# Editing a nanobody against an anti-sigma factor antagonist

The target was an anti-sigma factor antagonist from Gemmatimonadota.

Target sequence: MNVETSVSGTTAVATVSGRVDSANAKDFDQALRAIIDQGVSGLVVDCSGLKYMSSAGLRVLLIAIRKTNAAGGGLALCRVPEHIREVLEVSGFVRLTKVFDTPEDAQASFSG

Starting nanobody, numbered sequentially rather than by an antibody scheme: EVQLVESGGGLVQAGGSLRLSCVASGITDDDGLLAWYRQPPGNERDWVATIYGDLKAYADSVKGRFTVSRDNAKNTLYLQMNSLEPEDTATYYCWDIFNEIWGQGTLVTVSS

Backbone model:
């Protein structure tokens, strides 16, 4: 599992690749927290390279949603692969956050 | 082993209110991802609402009328249903998404 970050102002794009499971969920959590702790209030999680996400990975995303909300911004997903999106839709998780087709649309959602 | 038991269903006239409860027994997690679903007669289960901590989401058909809440001390998930319509007639289920456990359901019938 790898997270590449691009920060622009108070908005960041975290591009997640590989598999997120219970063995590396803590590393995923630490990566997102580090971005938010830099003063980022709008966080885009780009899922284009994501192969798998367990419930442990979903929990990390929920924690990040709450942290970014508390910072006055929010979290958005983009480029979610179909097999992962199906899991998010069935659980209603997709309704707890915003999902976009492109990172550009997701970033634009944080512009007032 | 976690078990979920719904209660509070019954017969109510259109415009009325009901409060559903879902009690979890066994070891549960304070940060669980919990949902209400409903199955109208002869139809598939439909998502109604999801709660994770202070994050809540609702299906468009119930938004403004239903409120989901949780009492962690009692391990109880609630669904407050107001302004009920005949279309809300269904068996209502709670679902613990992380543990992948469904309750047995409680029937709600809304008469015109």
């Amino acid at each position: 599992m790898n997270v590449e970050t691009s920060v622009s102002g108070t908005t960041a794009v975290a591009t997640v690749s590989g598999r997120v499971d219970s063995a590396n969920a803590k590393d995923f959590d630490q990566a997102l927290r580090a971005i938010i702790d830099q003063g980022v209030s709008g966080l885009v999680v780009d899922c284009s390279g994501l192969k798998y996400m367990s419930s442990a990975g979903l929990r990390v995303l929920l924690i990040a949603i709450r942290k970014t909300n508390a910072a006055g911004g929010g979290l958005a997903l983009c480029r979610v692969p179909e097999h992962i999106r199906e899991v998010l839709e069935v659980s209603g998780f997709v309704r707890l956050t915003k999902v976009f087709d492109t990172p550009e649309d997701a970033q634009a959602s944080f512009s007032g | 082993e976690v078990q979920l038991v719904e209660s509070g269903g019954g017969l109510v006239q259109a415009g009325g209110s009901l409060r559903l409860s879902c009690v979890a027994s066994g070891i549960t997690d304070d940060d669980g991802l919990l949902a209400w679903y409903r199955q109208p007669p002869g139809n598939e289960r439909d998502w109604v609402a999801t709660i994770y901590g202070d994050l809540k989401a609702y299906a468009d058909s119930v938004k403004g009328r239903f409120t989901v809440s949780r009492d962690n001390a009692k391990n109880t998930l609630y669904l407050q249903m107001n302004s009920l319509e005949p279309e809300d007639t269904a068996t209502y289920y709670c679902w613990d998404i992380f543990n992948e456990i469904w309750g047995q359901g409680t029937l709600v019938t809304v008469s015109s």

Binding was never measured; every structure and outcome below is a computational prediction.

## Step 1: p.Leu55Arg and p.Phe98Gln

Modeling suggested that p.Leu55Arg with p.Phe98Gln greatly loosened binding relative to the starting design, which remained the incumbent (the best design so far). In the binder, CDR2 Leu55 had rested against target Ile65 and Arg66, and CDR3 Phe98 against target Ser55, Leu58, Arg59 and Leu62. The variant had no reliable placement, perhaps because polar side chains replaced two hydrophobic contacts.

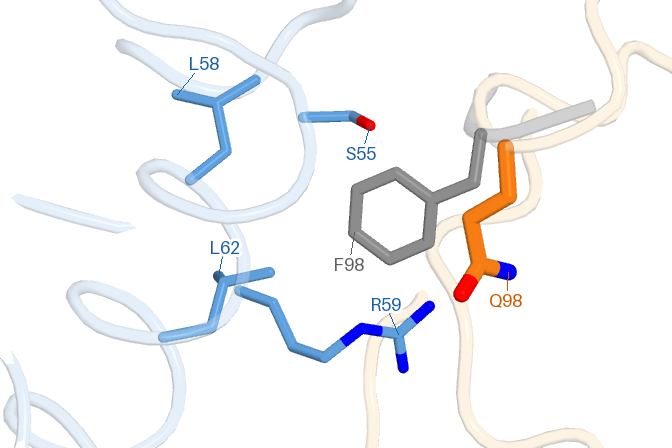
The p.Phe98Gln edit, laid onto the earlier pose near target Ser55, Leu58, Arg59 and Leu62, with the old side chain gray, the new orange and target residues blue. Dashes in these pictures mark polar contacts in a single prediction; the text counts only contacts that most of the models share.

## Step 2: p.Gly53Leu and p.Lys56Ile

Against the incumbent, the p.Gly53Leu and p.Lys56Ile variant won decisively on predicted affinity and replaced it. Both edits lay in CDR2. Leu53 packed against target Arg66, where glycine had made no stable contact, while Ile56 only grazed target Phe93 and Leu96. Binder Leu33 switched from target Leu62 to Phe93, and framework Trp47 gained a hydrogen bond to the target Ser91 backbone. Added nonpolar surface may have helped, though neither edit was tested alone.

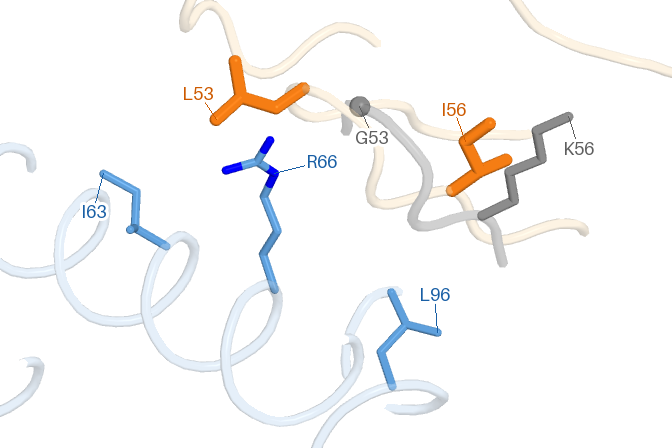
The p.Gly53Leu and p.Lys56Ile edits with target Ile63, Arg66 and Leu96.

## Step 3: p.Thr50Ile, p.Tyr52His and p.Leu55Ile

Together, p.Thr50Ile, p.Tyr52His and p.Leu55Ile likely disfavored complex formation strongly, and were discarded. No dependable pose emerged. In CDR2, Thr50 had hydrogen-bonded to the target Ser91 backbone, Tyr52 had covered target Leu62 and Phe93, and Leu55 had lain among target Leu62, Ile65, Arg66, Phe93 and Leu96. Losing the threonine hydroxyl or reshaping this packing could explain the result.

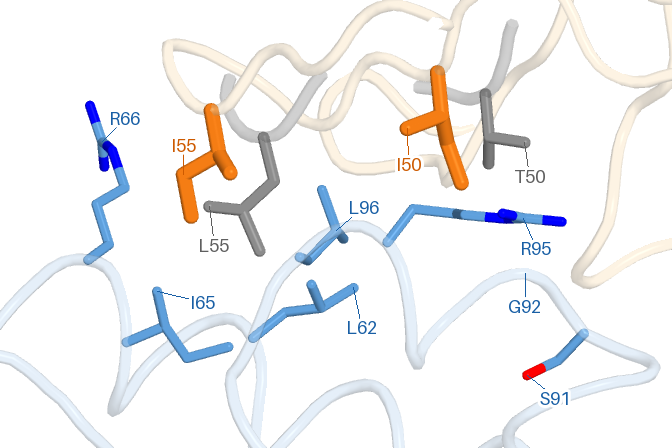
The p.Leu55Ile and p.Thr50Ile edits with target Ile65, Arg66, Ser91 and Leu96.

## Step 4: p.Leu33Met, p.Thr50Asp and p.Phe98Tyr

The affinity of the p.Leu33Met, p.Thr50Asp and p.Phe98Tyr variant was estimated to be far below the incumbent's, and its placement was uncertain. CDR1 Leu33 had touched target Phe93. Aspartate at binder position 50 would bring charge near that ring, and tyrosine would add a hydroxyl near target Leu58; either might have been costly to bury.

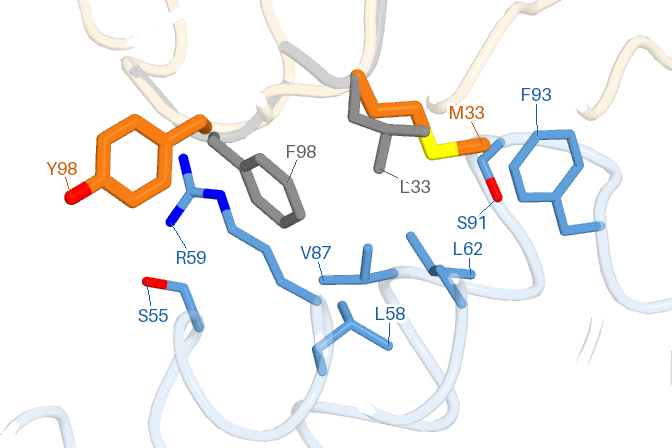
The p.Phe98Tyr and p.Leu33Met edits, laid onto the earlier pose near target Leu58, Arg59, Leu62 and Phe93.

## Step 5: p.Thr50Met and p.Ala57Val

Were the binder to take on p.Thr50Met and p.Ala57Val, the predicted result would be a large loss of binding, so neither was kept. Met50 touched target Gly92 and Leu96 but lacked threonine's hydrogen bond. CDR2 Val57 met target Arg95 and Leu96, whereas alanine had met Phe93. Binder Trp47 also lost target Ser91, suggesting that the bulkier pair displaced the binder.

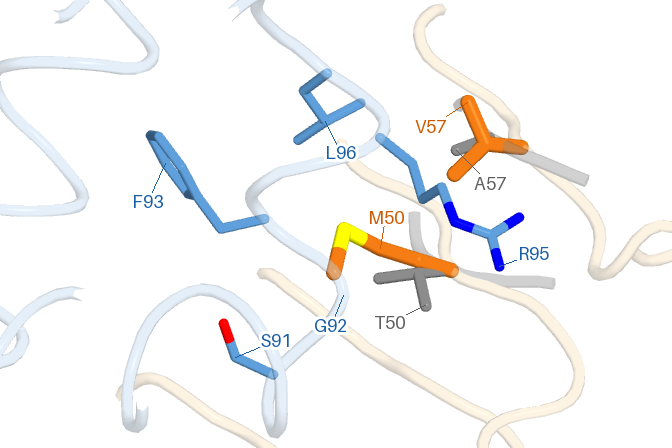
The p.Thr50Met and p.Ala57Val edits with target Ser91, Gly92, Phe93, Arg95 and Leu96.

## Step 6: p.Thr50Gln, p.Asp54Tyr and p.Ile97Asn

The model indicated that p.Thr50Gln, p.Asp54Tyr and p.Ile97Asn loosened binding sharply, and the incumbent stood. No credible complex formed. Tyrosine could not reproduce the salt bridge from CDR2 Asp54 to target Arg66, and both Thr50 and CDR3 Ile97 had packed against target Ser91. Glutamine can form hydrogen bonds but may have been too long to replace threonine.

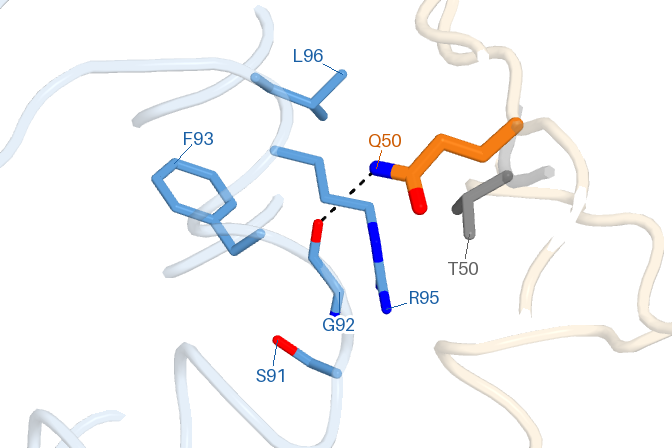
The p.Thr50Gln edit with target Ser91, Gly92 and Phe93.

## Step 7: p.Tyr52His and p.Leu53Met

The p.Tyr52His and p.Leu53Met variant lost heavily to the incumbent on predicted affinity. His52 retained target Leu62 but exchanged Phe93 for Arg66, while Met53 still lay against Arg66. Binder Leu33 lost target Phe93, and Trp47 lost its bond to target Ser91. The smaller ring may have supported this arrangement less well.

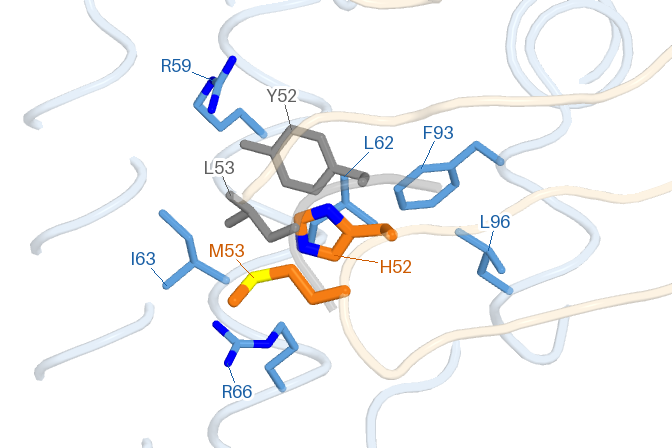
The p.Tyr52His and p.Leu53Met edits with target Leu62, Arg66 and Phe93.

## Step 8: p.Leu55Phe and p.Ala57Lys

The pair p.Leu55Phe and p.Ala57Lys likely hindered complex formation severely and was dropped. The binder could not be placed with confidence. A rigid ring may have fitted poorly in leucine's niche by target Ile65, and lysine would put a long, positive side chain where alanine had touched target Phe93, near Arg95.

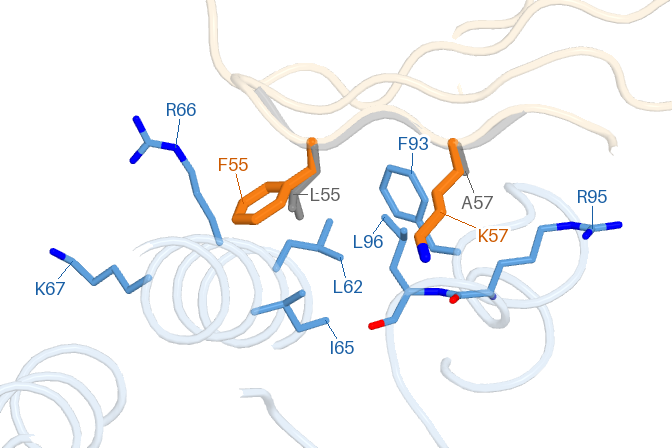
The p.Leu55Phe and p.Ala57Lys edits, laid onto the earlier pose near target Ile65, Arg66, Phe93 and Arg95.

## Step 9: p.Tyr52Phe, p.Asp54Arg and p.Ile97Asn

With p.Tyr52Phe, p.Asp54Arg and p.Ile97Asn, estimated affinity fell far below the incumbent's, and the pose was unresolved. Reversing the charge that had paired with target Arg66 plausibly caused repulsion. The variant also gave up the Tyr52 hydroxyl and the Ile97 side chain that had met target Ser91, so phenylalanine could not be judged separately.

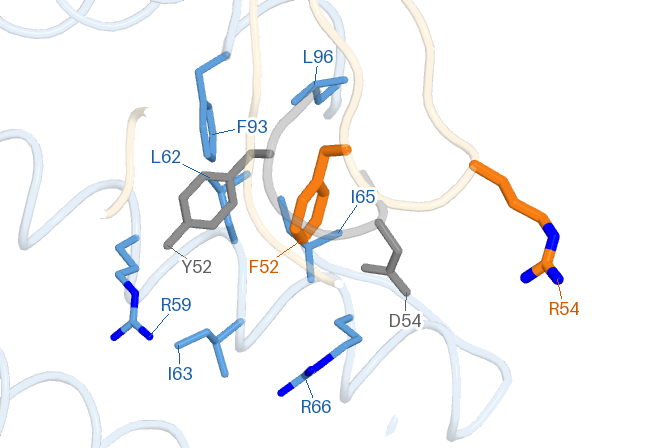
The p.Tyr52Phe and p.Asp54Arg edits with target Leu62, Arg66 and Phe93.

## Step 10: p.Leu53Glu and p.Ile56Lys

Adopting p.Leu53Glu and p.Ile56Lys would, by prediction, weaken binding greatly, and the incumbent was retained. Glu53 kept the packing on target Arg66 and added a salt bridge, while the restored Lys56 merely brushed target Leu96. Binder Leu33 and Thr50 both lost target Phe93. The extra ion pair apparently could not compensate for replacing two hydrophobic residues.

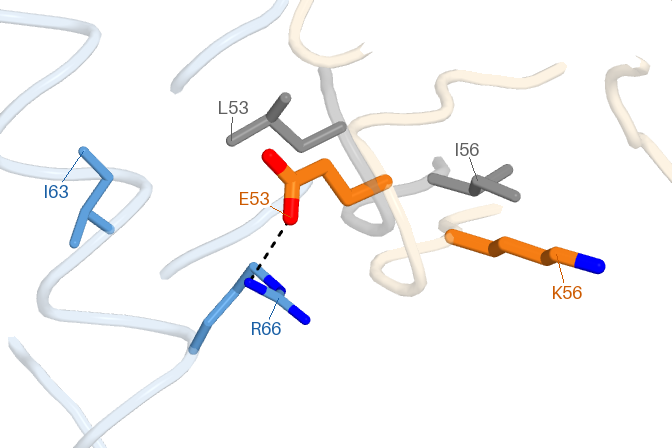
The p.Leu53Glu and p.Ile56Lys edits with target Ile63 and Arg66.

## Step 11: p.Leu33Phe, p.Asp54Glu and p.Ala57Gly

The modeled complex suggested that p.Leu33Phe, p.Asp54Glu and p.Ala57Gly tightened binding, and this variant became the incumbent. Leucine had reached only target Phe93, whereas Phe33 spanned Leu62, Ser91, Phe93 and Leu96. Glu54 preserved the salt bridge to target Arg66. Gly57 gave up alanine's contact with target Phe93, and neighboring Tyr58 gained a backbone hydrogen bond to target Arg95, although Trp47 lost target Ser91. Fuller coverage of the hydrophobic patch was a plausible cause, but the three contributions could not be separated.

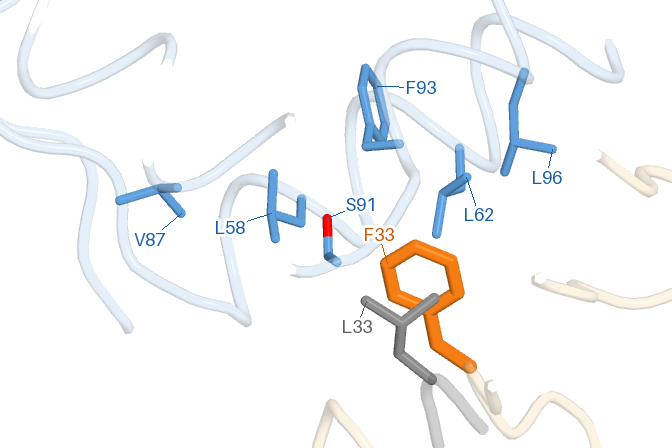
The p.Leu33Phe edit with target Leu62, Ser91, Phe93 and Leu96.

## Step 12: p.Ile56Gln and p.Ala59Pro

Against the incumbent, the p.Ile56Gln and p.Ala59Pro variant lost on predicted affinity and was set aside. These CDR2 positions were peripheral before and after: residue 56 skimmed target Leu96 (and Arg95 as glutamine), and residue 59 skimmed target Arg95. The contacts did not explain the decline.

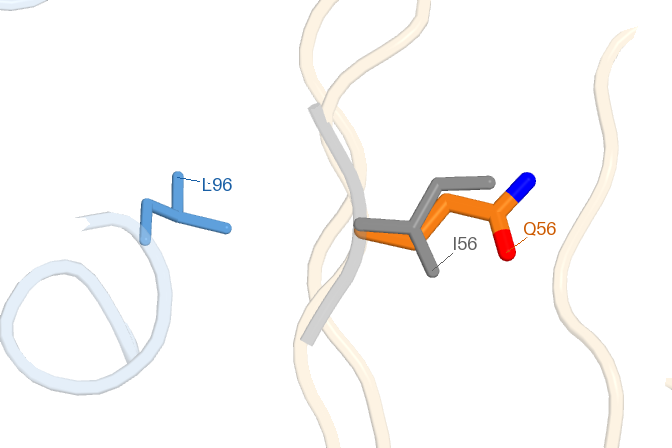
The p.Ile56Gln edit with target Leu96.

## Step 13: p.Tyr52Glu and p.Ile97Tyr

Combining p.Tyr52Glu and p.Ile97Tyr likely disfavored the complex by a wide margin, leaving the incumbent unchanged. No trustworthy pose was found. Glutamate might have complemented target Arg66, but it removed the ring covering target Leu62. Tyrosine may also have been too bulky for isoleucine's place against target Ser91.

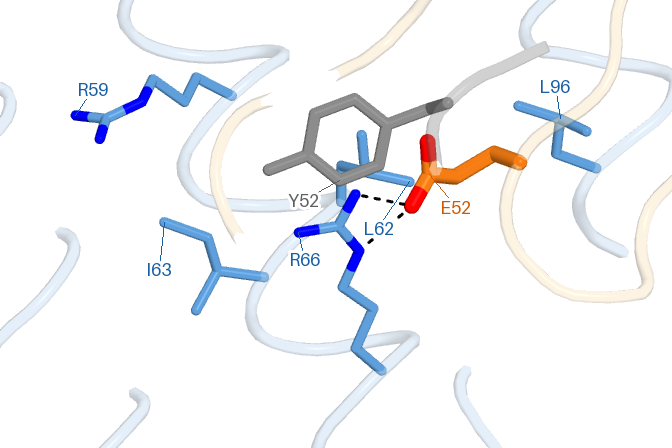
The p.Tyr52Glu edit with target Leu62, Ile63 and Arg66.

## Step 14: p.Thr50Asn and p.Phe98Tyr

The p.Thr50Asn and p.Phe98Tyr variant's affinity was estimated to be much lower than the incumbent's. Although both edits were chemically modest, the binder had no settled position. Asparagine may have missed threonine's bonding geometry at target Ser91, or the added hydroxyl may have disturbed the ring's fit against target Ser55, Arg59 and Leu62.

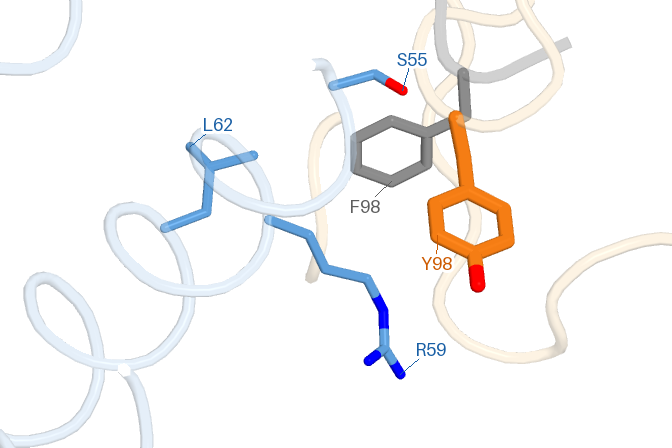
The p.Phe98Tyr edit with target Ser55, Arg59 and Leu62.

## Step 15: p.Phe33Gly and p.Phe98Met

Were the binder to acquire p.Phe33Gly and p.Phe98Met, a steep loss of binding would be expected; both were rejected. The two rings had shared target Leu62, and no reliable pose survived their removal. Glycine presumably left the hydrophobic patch uncovered, while methionine offered no flat face to target Arg59.

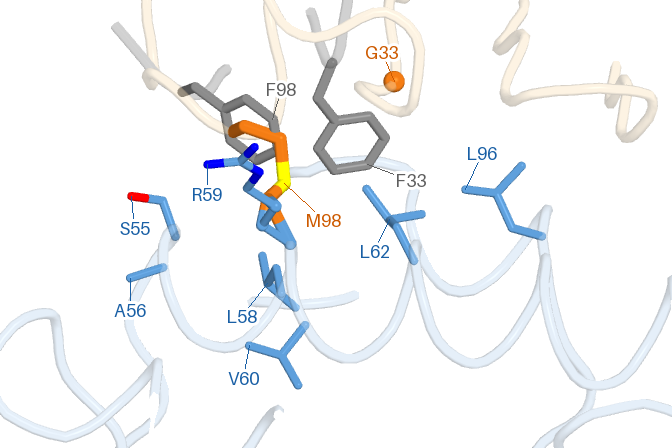
The p.Phe98Met and p.Phe33Gly edits with target Leu58, Arg59, Leu62 and Leu96.

## Step 16: p.Phe33Ile, p.Ile56Phe and p.Phe98Asn

Modeling suggested that p.Phe33Ile, p.Ile56Phe and p.Phe98Asn loosened binding drastically, and the incumbent stayed. Placement was again uncertain. Isoleucine probably lacked phenylalanine's reach across target Leu62, Phe93 and Leu96, and asparagine offered little nonpolar surface to target Leu62. A new ring at marginal binder position 56 did not rescue the combination.

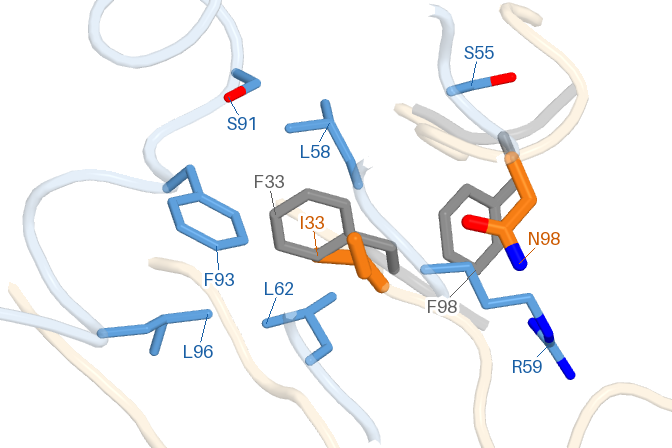
The p.Phe33Ile and p.Phe98Asn edits with target Arg59, Leu62, Phe93 and Leu96.

## Step 17: p.Thr50Ile, p.Tyr52Val and p.Ala59Trp

The p.Thr50Ile, p.Tyr52Val and p.Ala59Trp variant trailed the incumbent badly on predicted affinity and gave no convincing pose. Isoleucine lacked the hydroxyl for bonding to target Ser91, valine was probably too short to span target Leu62 and Arg66, and tryptophan added bulk where alanine had only grazed target Arg95.

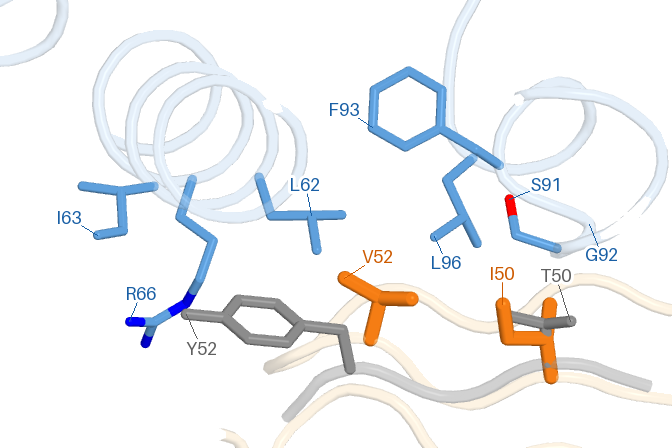
The p.Thr50Ile and p.Tyr52Val edits, laid onto the earlier pose near target Leu62, Arg66, Ser91 and Gly92.

## Step 18: p.Gly32Ala and p.Glu100Asn

Together, p.Gly32Ala and p.Glu100Asn likely favored complex formation, and both were carried into a new incumbent. Neither CDR1 position 32 nor CDR3 position 100 made a stable target contact before or after, so contacts did not account for the gain. Alanine might have stiffened the loop next to binder Phe33, but this was conjecture.

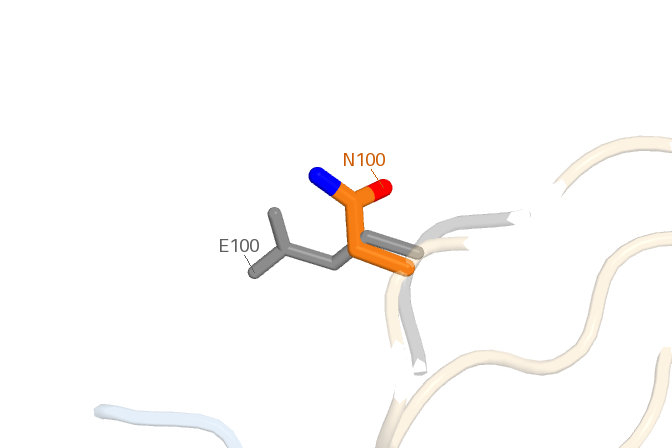
The p.Glu100Asn edit, with no target residue near enough to be drawn.

## Step 19: p.Tyr52Met, p.Gly57Met and p.Phe98Ser

For p.Tyr52Met, p.Gly57Met and p.Phe98Ser, estimated affinity was far below the incumbent's, and the edits were discarded. The complex could not be modeled confidently. Two rings that had pressed on target Leu62 were gone, and methionine may have crowded the spot where glycine lay close to target Arg95 and Leu96.

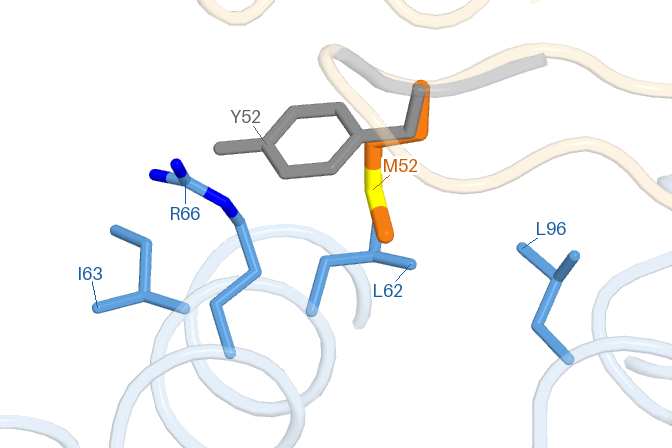
The p.Tyr52Met edit, laid onto the earlier pose near target Leu62, Ile63 and Arg66.

## The resulting design

The best design was that of step 18, carrying p.Gly32Ala, p.Leu33Phe, p.Gly53Leu, p.Asp54Glu, p.Lys56Ile, p.Ala57Gly and p.Glu100Asn. Its interface was modeled with confidence, and its predicted binding far exceeded that of the start.

Final sequence: EVQLVESGGGLVQAGGSLRLSCVASGITDDDAFLAWYRQPPGNERDWVATIYLELIGYADSVKGRFTVSRDNAKNTLYLQMNSLEPEDTATYYCWDIFNNIWGQGTLVTVSS

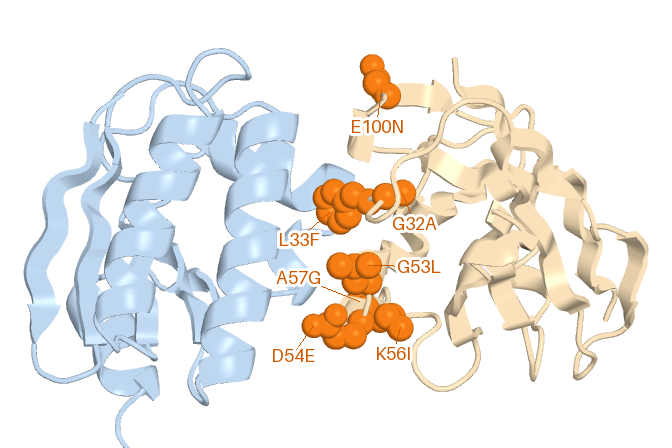
The whole final complex, with the target pale blue, the binder pale orange and side chains that differ from the start as orange spheres.

## What the target wanted from a binder

Because edits always came in groups, preferences at single positions remained inferences. The predictions favored hydrophobic coverage of the helical surface around target Leu62, Ile65, Phe93 and Leu96, supplied by binder Phe33, Tyr52, Leu55 and Phe98. They also favored a small hydroxyl-bearing residue, Thr50, bonded to the target Ser91 backbone. Binder Tyr37, Trp95 and Ile97 completed the contacts at target Val90 and Ser91, and Trp47 lay against target Gly92 and Arg95.

The target's arginines were met by acids, pairing binder Asp31 with Arg59, Glu54 with Arg66, and Asp60 with Arg95. The predictions further favored leucine at binder position 53 against target Arg66, isoleucine at 56 and a very small residue at 57.

Every variant replacing binder Thr50, Tyr52, Leu55, Ile97 or Phe98 was predicted to bind far worse. The predictions also argued against removing the acid at 54, shrinking Phe33, enlarging residue 57, or trading hydrophobic residues for an extra salt bridge.